# Mutating a minibinder against a Streptomyces globin

The target is a globin from Streptomyces inhibens.

Target sequence: MTERPRTLLAAIGGIDVLRRLSNTFYEAVLADPLLAPVFADFTRTHIEHVAVWLGEVFGGETRFTDELGGHQALLRAHLGLKITEEQRLRWMELMTAAVEKELPDDELLRRRVVEYFDWGTTIAREVSADPEGTDLGDPGPTPRWGWDGLV

Starting binder: EDDDEEEEEELEEEEAGSSYSSRARRFFRWIRRVFLRKMREAAASGNPESKERVYAFLERVLAFRLAFQ

Modelled complex:
Amino acid sequence: MTERPRTLLAAIGGIDVLRRLSNTFYEAVLADPLLAPVFADFTRTHIEHVAVWLGEVFGGETRFTDELGGHQALLRAHLGLKITEEQRLRWMELMTAAVEKELPDDELLRRRVVEYFDWGTTIAREVSADPEGTDLGDPGPTPRWGWDGLV
Amino acid sequence: EDDDEEEEEELEEEEAGSSYSSRARRFFRWIRRVFLRKMREAAASGNPESKERVYAFLERVLAFRLAFQ
């Protein structure tokens, strides 16, 4: 009788779906003239790391935190990029299209996932306006996102 | 210098009275520290539009939180 799993990750269908999402998204990004220069150094390893990151965010194992530098490393990677609002909105457009292609046909699930990305890219853009070397302090563990937003 | 530390402690006590997880509360504390730093930088720049941008950032980050309250 439970209509929804406890976590977004379970509703998504697990990390293999996130790997497809990551791959589909970054193929689109690398073909996009506005975003491709920002992602020029992205590799297949980064595609896997995105899936591991999102797996943790959506309620799974803490592999991103434990193995890949976690939230602090993610935020520091944005320093100095000077991401524009046009770039953020294009990122959102491409990711929304990837979500529609790869995630289950569940409108609420897709909306909650896109809401996370909208929230997350707003933060990332603001961090990107800070120079390289800025002391961001300790942002704490990777935020988790559930059916009701930030957990 | 030590004022920031005391302000954080007071915010932590207020946040501890809520239903948010400790993970979420730590993240919101970090957001407030970033906001305060950017406000100090905006004041030092002399550019009034810098303050508006920093307030818009905070409002947008917190708006999702309020929509689920």

Every structure and binding effect here, however plausible, is computed rather than measured.

## Facing the target's 136–139 loop

The first mutant combines W30V and F68E. The binder's Trp30 lies against target Leu75, Asp138 and Pro139 and hydrogen-bonds to the Leu136 backbone, while its Phe68 rests on target Arg112 and Asp148. Could these mutations tighten the predicted hold?

Prediction: No, a looser hold. The model finds no reliable placement for the binder. Losing either aromatic ring could be responsible, and the starting design remains the baseline.

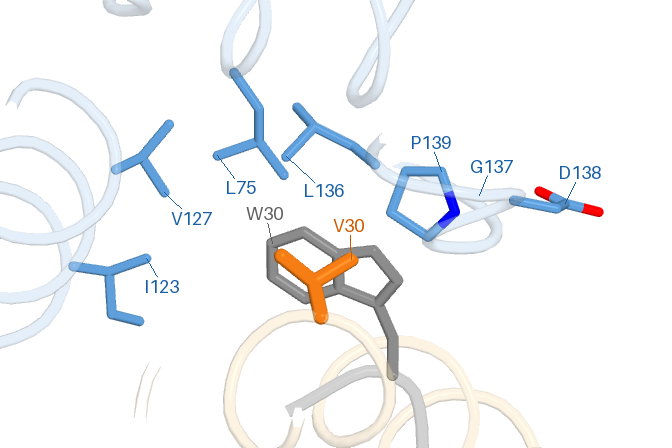
W30V near target Leu75 and residues 136–139, with the old side chain gray, the new one orange and target residues blue. Only one of the repeated predictions is pictured each time, with dashes for its possible hydrogen bonds; only those that persist from model to model count as bonds in the text.

Now W30H alone replaces that tryptophan. Is this mutant predicted to be stronger, weaker or unchanged?

Prediction: A weaker binder, again without a dependable pose. Histidine can donate a hydrogen bond, but its smaller, more polar ring probably cannot both reach the target backbone and cover the nonpolar surface.

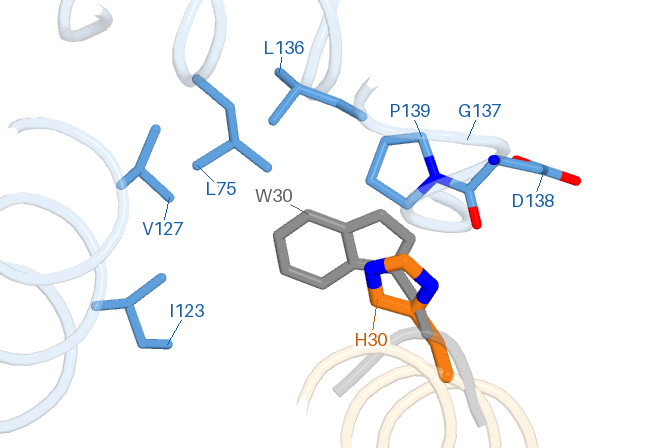
W30H beside target Leu75, Leu136, Asp138 and Pro139.

## Along the binder's second and third helices

R29K, F35G and S50R alter binder residues that have no consistent contact with the target. In which direction, if any, does predicted binding move?

Prediction: Upward, and this mutant becomes the baseline. The new residues also stay clear of the target, but the binder shifts. Its Arg26 forms a salt bridge with target Asp138, its Phe57 reaches target Thr122, and its Arg53 approaches the like-charged target Arg125. The benefit seems indirect and cannot be assigned to one mutation.

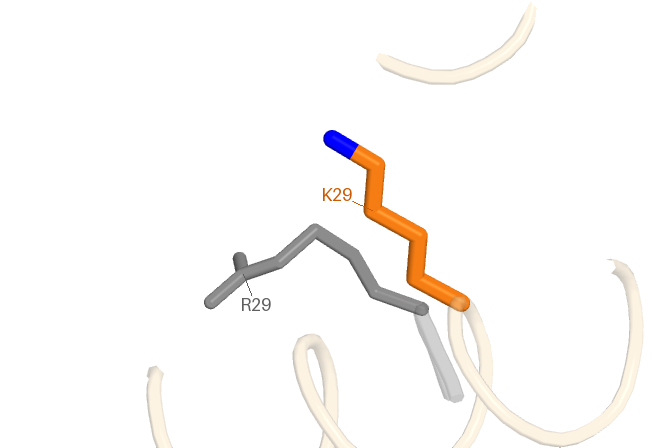
R29K, with no target residue near enough to draw.

S21K, K38F and V54L come together. The binder's Ser21 hydrogen-bonds to the backbone of target Val151. Its Lys38 forms salt bridges with target Glu126 and Asp130 and also packs against Glu126 and bonds to its backbone, while its Val54 only grazes Glu126. Do these mutations leave predicted binding unchanged?

Prediction: No, it drops sharply, and no convincing complex emerges. Phenylalanine cannot replace lysine's charge pairing, a likely cost, though the other mutations may contribute.

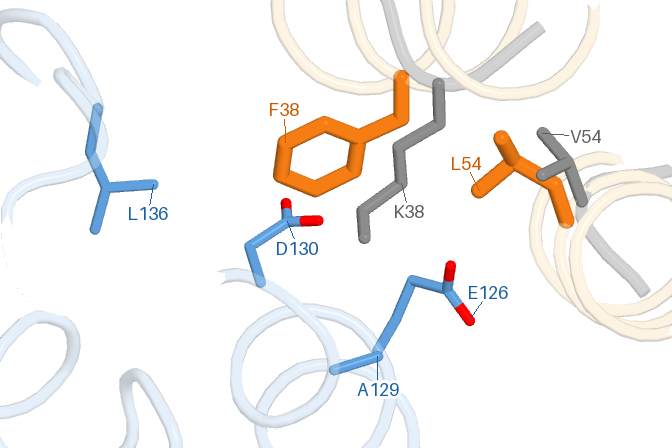
K38F and V54L near target Glu126, Ala129 and Asp130.

F57W and F64I change the binder's third helix, where Phe57 sits on target Thr122, Ile123 and Glu126, and Phe64 on target Trp119 and Trp145. Is this mutant expected to stick better?

Prediction: Yes, binding improves, and both mutations join the baseline. Trp57 keeps the packing and adds a hydrogen bond to the target's Thr122 backbone, while Ile64 still meets both target tryptophans. The pose shifts, separating binder Arg53 from target Arg125. The added bond and reduced repulsion may both help, but neither mutation is tested alone.

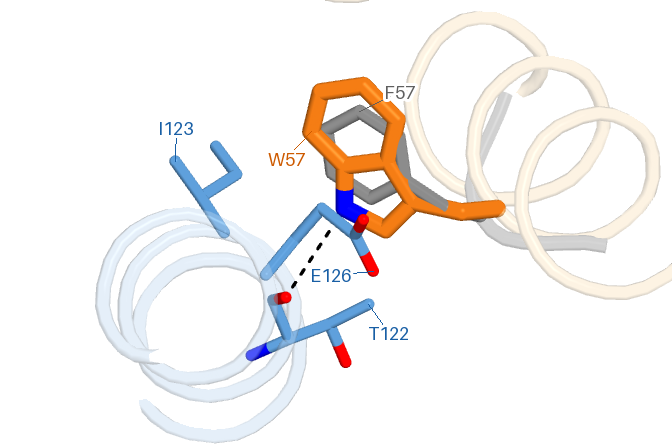
F57W against target Thr122, Ile123 and Glu126.

## The binder's aromatic side chains and nearby positions

W30H returns on this baseline, where binder Trp30 still packs by target Leu75 and Pro139 and bonds to the Leu136 backbone. Could it boost predicted affinity here?

Prediction: No, it likely reduces binding greatly. The binder has no settled position, suggesting that the gains elsewhere cannot substitute for tryptophan.

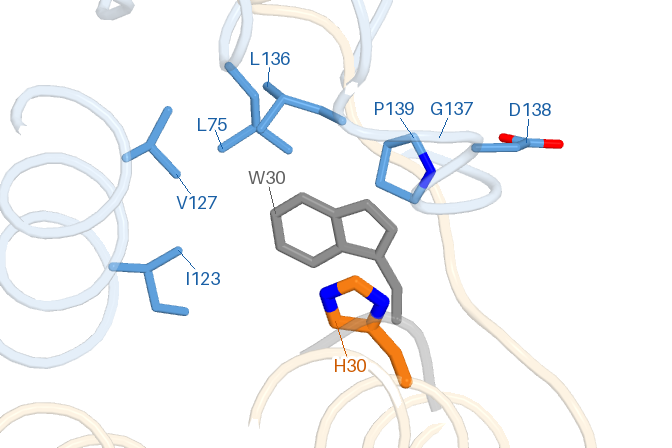
W30H near target Leu75 and residues 136–139, with the mutant laid onto the earlier design's pose.

F28W enlarges a binder ring that leans on target Leu150. Could it give a tighter modelled hold?

Prediction: No, a looser one. Trp28 keeps Leu150 and also reaches target Trp119, so the contacts do not explain the decline. The larger ring may simply fit less comfortably.

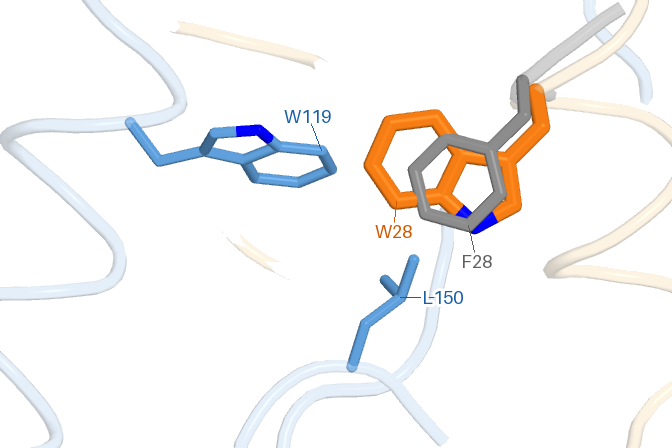
F28W with target Trp119 and Leu150.

W30F and W57F replace the binder tryptophans that hydrogen-bond to the backbones of target Leu136 and Thr122, respectively. Where does this mutant belong: predicted stronger, weaker or unchanged?

Prediction: Weaker. Phe30 packs on target Leu75, Leu136, Asp138 and Pro139, and Phe57 on target Ile123 and Glu126, but both backbone bonds disappear. Binder Phe27 also leaves target Pro139, although binder Arg60 gains a hydrogen bond to Thr122. Phenylalanine lacks tryptophan's ring NH, which plausibly matters at one or both sites.

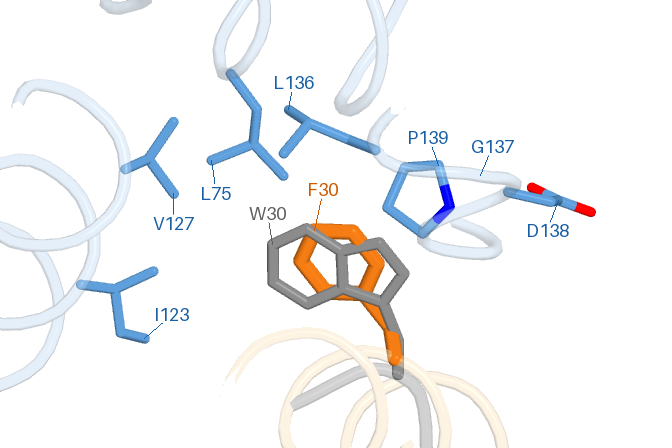
W30F beside target Leu75, Leu136, Asp138 and Pro139.

E41D shortens a binder side chain near the similarly negative target Asp130. It comes with F68L, at a binder ring touching target Arg112, Asp148 and Gly149. Which way, if at all, does computed binding shift?

Prediction: Downward. Asp41 is clear of the target, but Leu68 retains only Gly149. Binder Trp30 gains packing on target Leu136, and binder Arg60 bonds to target Thr122. The lost coverage at position 68 may outweigh these gains and the eased repulsion.

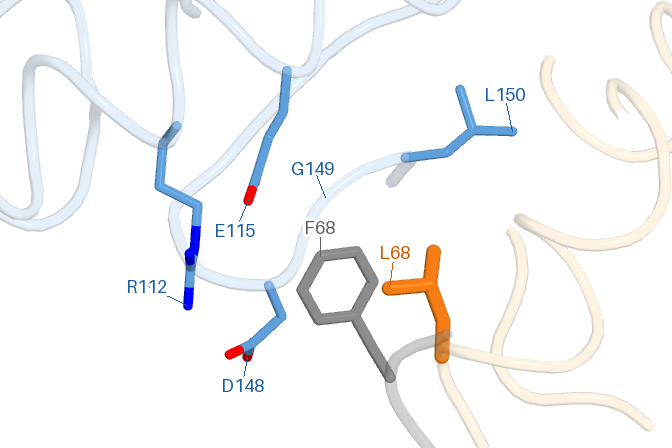
F68L near target Arg112, Asp148 and Gly149.

S21A changes the binder serine bonded to target Val151, and I64F restores a ring where binder Ile64 meets target Trp119 and Trp145. Does predicted binding stay the same?

Prediction: No, it goes down. Phe64 adds target Glu115 to its contacts, but Ala21 only brushes Val151. Binder Tyr20 and Arg23 lose their packing on target Leu150 and Arg144, respectively. Removing the serine hydroxyl may loosen this region, though Phe64 could share the blame.

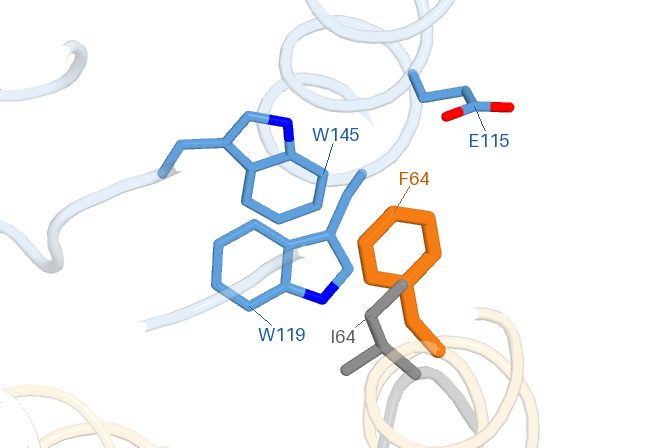
I64F with target Glu115, Trp119 and Trp145.

## Opposite the target's Glu126 and Asp130

K38D and E41L replace the binder lysine that pairs with both of these acids and the binder glutamate close to Asp130. Is the mutant predicted to stick better?

Prediction: No, it binds much worse, with no credible pose. Leucine removes a negative charge, but Asp38 would put another where the attracting positive charge stood, probably repelling the target's acidic patch.

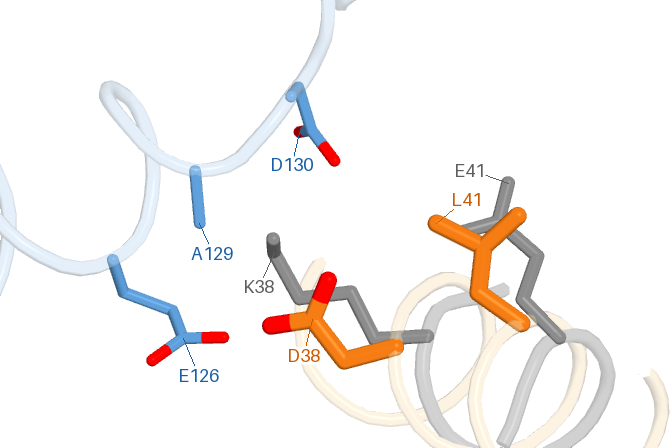
K38D and E41L near target Glu126 and Asp130, with the mutant laid onto the earlier design's pose.

I31Y and K38Y put tyrosines in place of binder Ile31, which lightly touches target Trp119 and Ile123, and the salt-bridging Lys38. Could they raise the expected affinity?

Prediction: No, it likely falls steeply, and the binder cannot be placed reliably. Tyr31 may crowd the interface, and Tyr38 lacks a positive charge. Every replacement of Lys38 has fared badly, though always alongside other mutations.

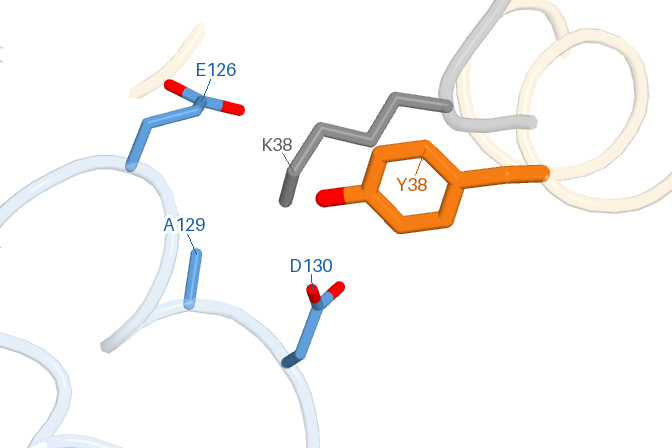
K38Y near target Glu126 and Asp130, with the mutant laid onto the earlier design's pose.

## The binder's second helix and the residues before it

F28M swaps the binder ring on target Leu150 for a flexible, nonpolar chain. Could it tighten the predicted grip?

Prediction: No, the hold stays similar, and the baseline keeps Phe28. Met28 still meets Leu150, which binder Ile64 now touches too. This spot apparently accepts a moderately sized hydrophobic group, aromatic or not.

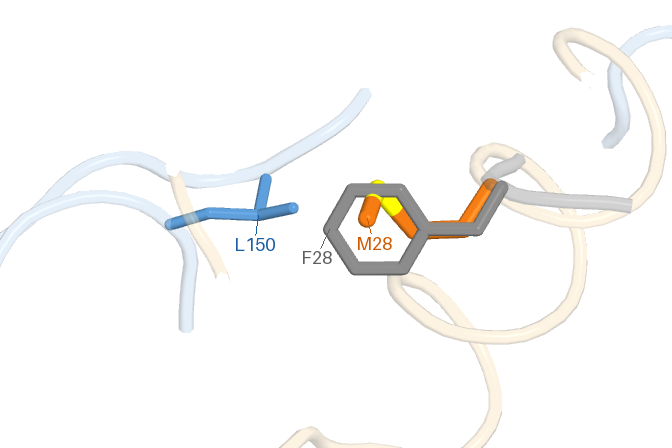
F28M against target Leu150.

W30I puts a branched hydrocarbon where the binder's tryptophan meets target Leu75 and the 136–139 loop. Should the model class it as stronger, weaker or unchanged?

Prediction: Much weaker, without a trustworthy pose. Hydrophobicity alone seems insufficient, since isoleucine offers neither a broad flat face nor a side-chain hydrogen-bond donor.

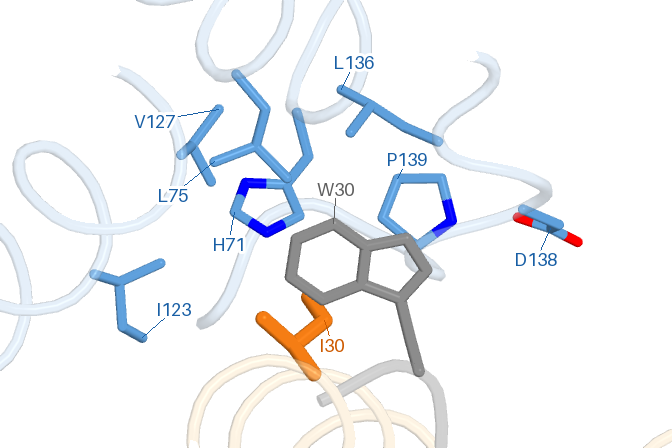
W30I among target His71, Leu75, Leu136 and Pro139.

L36F enlarges a binder residue with no lasting target contact. What is the direction of any predicted change in binding?

Prediction: Upward, so Phe36 enters the baseline. It makes no steady target contact either, and binder Trp57 loses its packing on target Thr122 while keeping the hydrogen bond. The contacts do not account for the gain; better packing within the binder is one possibility.

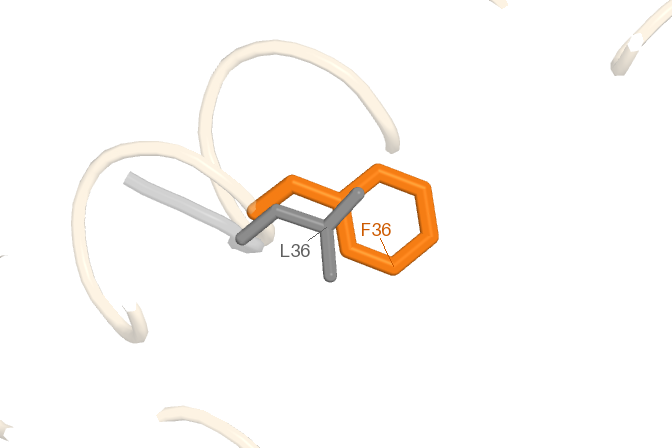
L36F, with no target residue close enough to show.

E14Q changes a binder residue without a regular target partner, and Y20K replaces the binder tyrosine resting on target Leu150. Is modelled binding unaffected?

Prediction: No, it goes down. Gln14 stays off the target, while Lys20 leaves Leu150 and only skims target Val151. Losing the ring's nonpolar contact is the likelier cause, though the mutations are not separated.

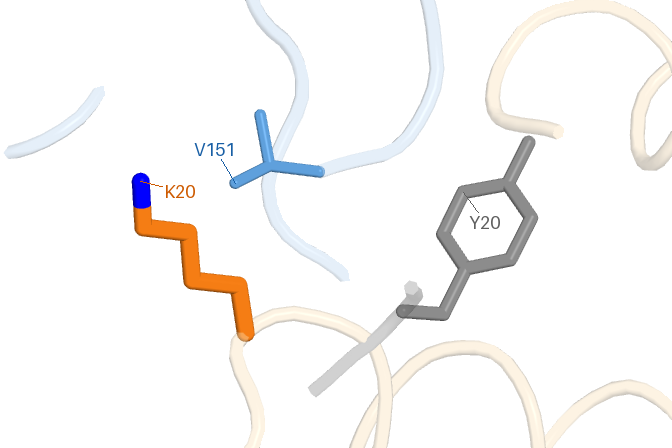
Y20K near target Val151, with the old binder laid onto the new pose.

Y20W, F28Q and I31W replace both binder rings on target Leu150, along with the isoleucine that skims target Trp119 and Ile123. Should this mutant stick better in the model?

Prediction: No, it is far worse, and its placement is uncertain. Polar Gln28 may suit Leu150 poorly, and either tryptophan may be too bulky. Both large rings tried at position 31 accompany steep declines, but neither is tested alone.

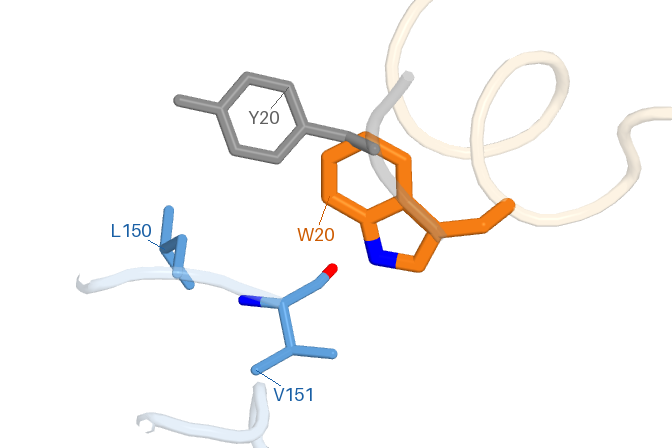
Y20W near target Leu150 and Val151, with the mutant laid onto the earlier design's pose.

W30H and W57F replace the binder tryptophans bonded to the backbones of target Leu136 and Thr122. Could this pairing boost computed affinity?

Prediction: No, it likely cuts binding severely, leaving no well-defined complex. W30H alone does the same on an earlier baseline, so the result says little about Phe57.

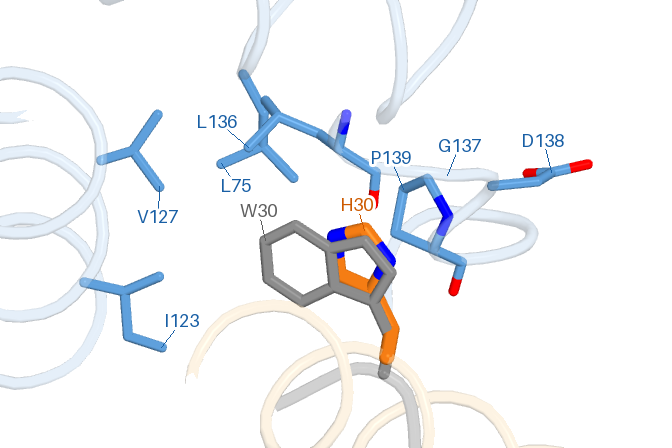
W30H near target Leu75 and residues 136–139, with the mutant laid onto the earlier design's pose.

## The interface as a whole

The best design carries R29K, F35G, L36F, S50R, F57W and F64I. It is predicted to bind far better than the start, with a confidently modelled interface.

Final binder: EDDDEEEEEELEEEEAGSSYSSRARRFFKWIRRVGFRKMREAAASGNPERKERVYAWLERVLAIRLAFQ

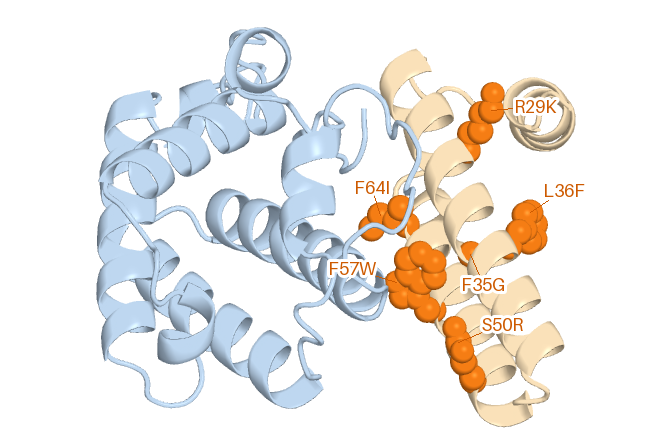
The final complex, with the target pale blue, the binder pale orange and side chains that differ from the start as orange spheres.

The predictions most clearly favor tryptophan at binder position 30, covering target Leu75 and Pro139 and bonding to the Leu136 backbone. With less certainty, because the evidence comes from combined mutations, they favor positive Lys38 opposite target Glu126 and Asp130, Trp57 bonded to the target's Thr122 backbone, and Ile64 against target Trp119 and Trp145. Binder Phe27, packed among target His71, Trp119, Ile123 and Pro143, and binder Arg37, paired with target Asp130, also look important but are never varied.

Around the target's C-terminal stretch, the predictions favor a binder with Tyr20 and either phenylalanine or methionine at position 28 on Leu150, a small hydrogen-bonding Ser21 at Val151, and an aromatic Phe68 by Asp148 and Gly149. They argue against smaller side chains at position 30, tryptophan at 28 and, more tentatively, neutral or acidic residues at 38 and large rings at 31. Positions away from the target deserve attention too, but an added contact does not by itself improve predicted binding.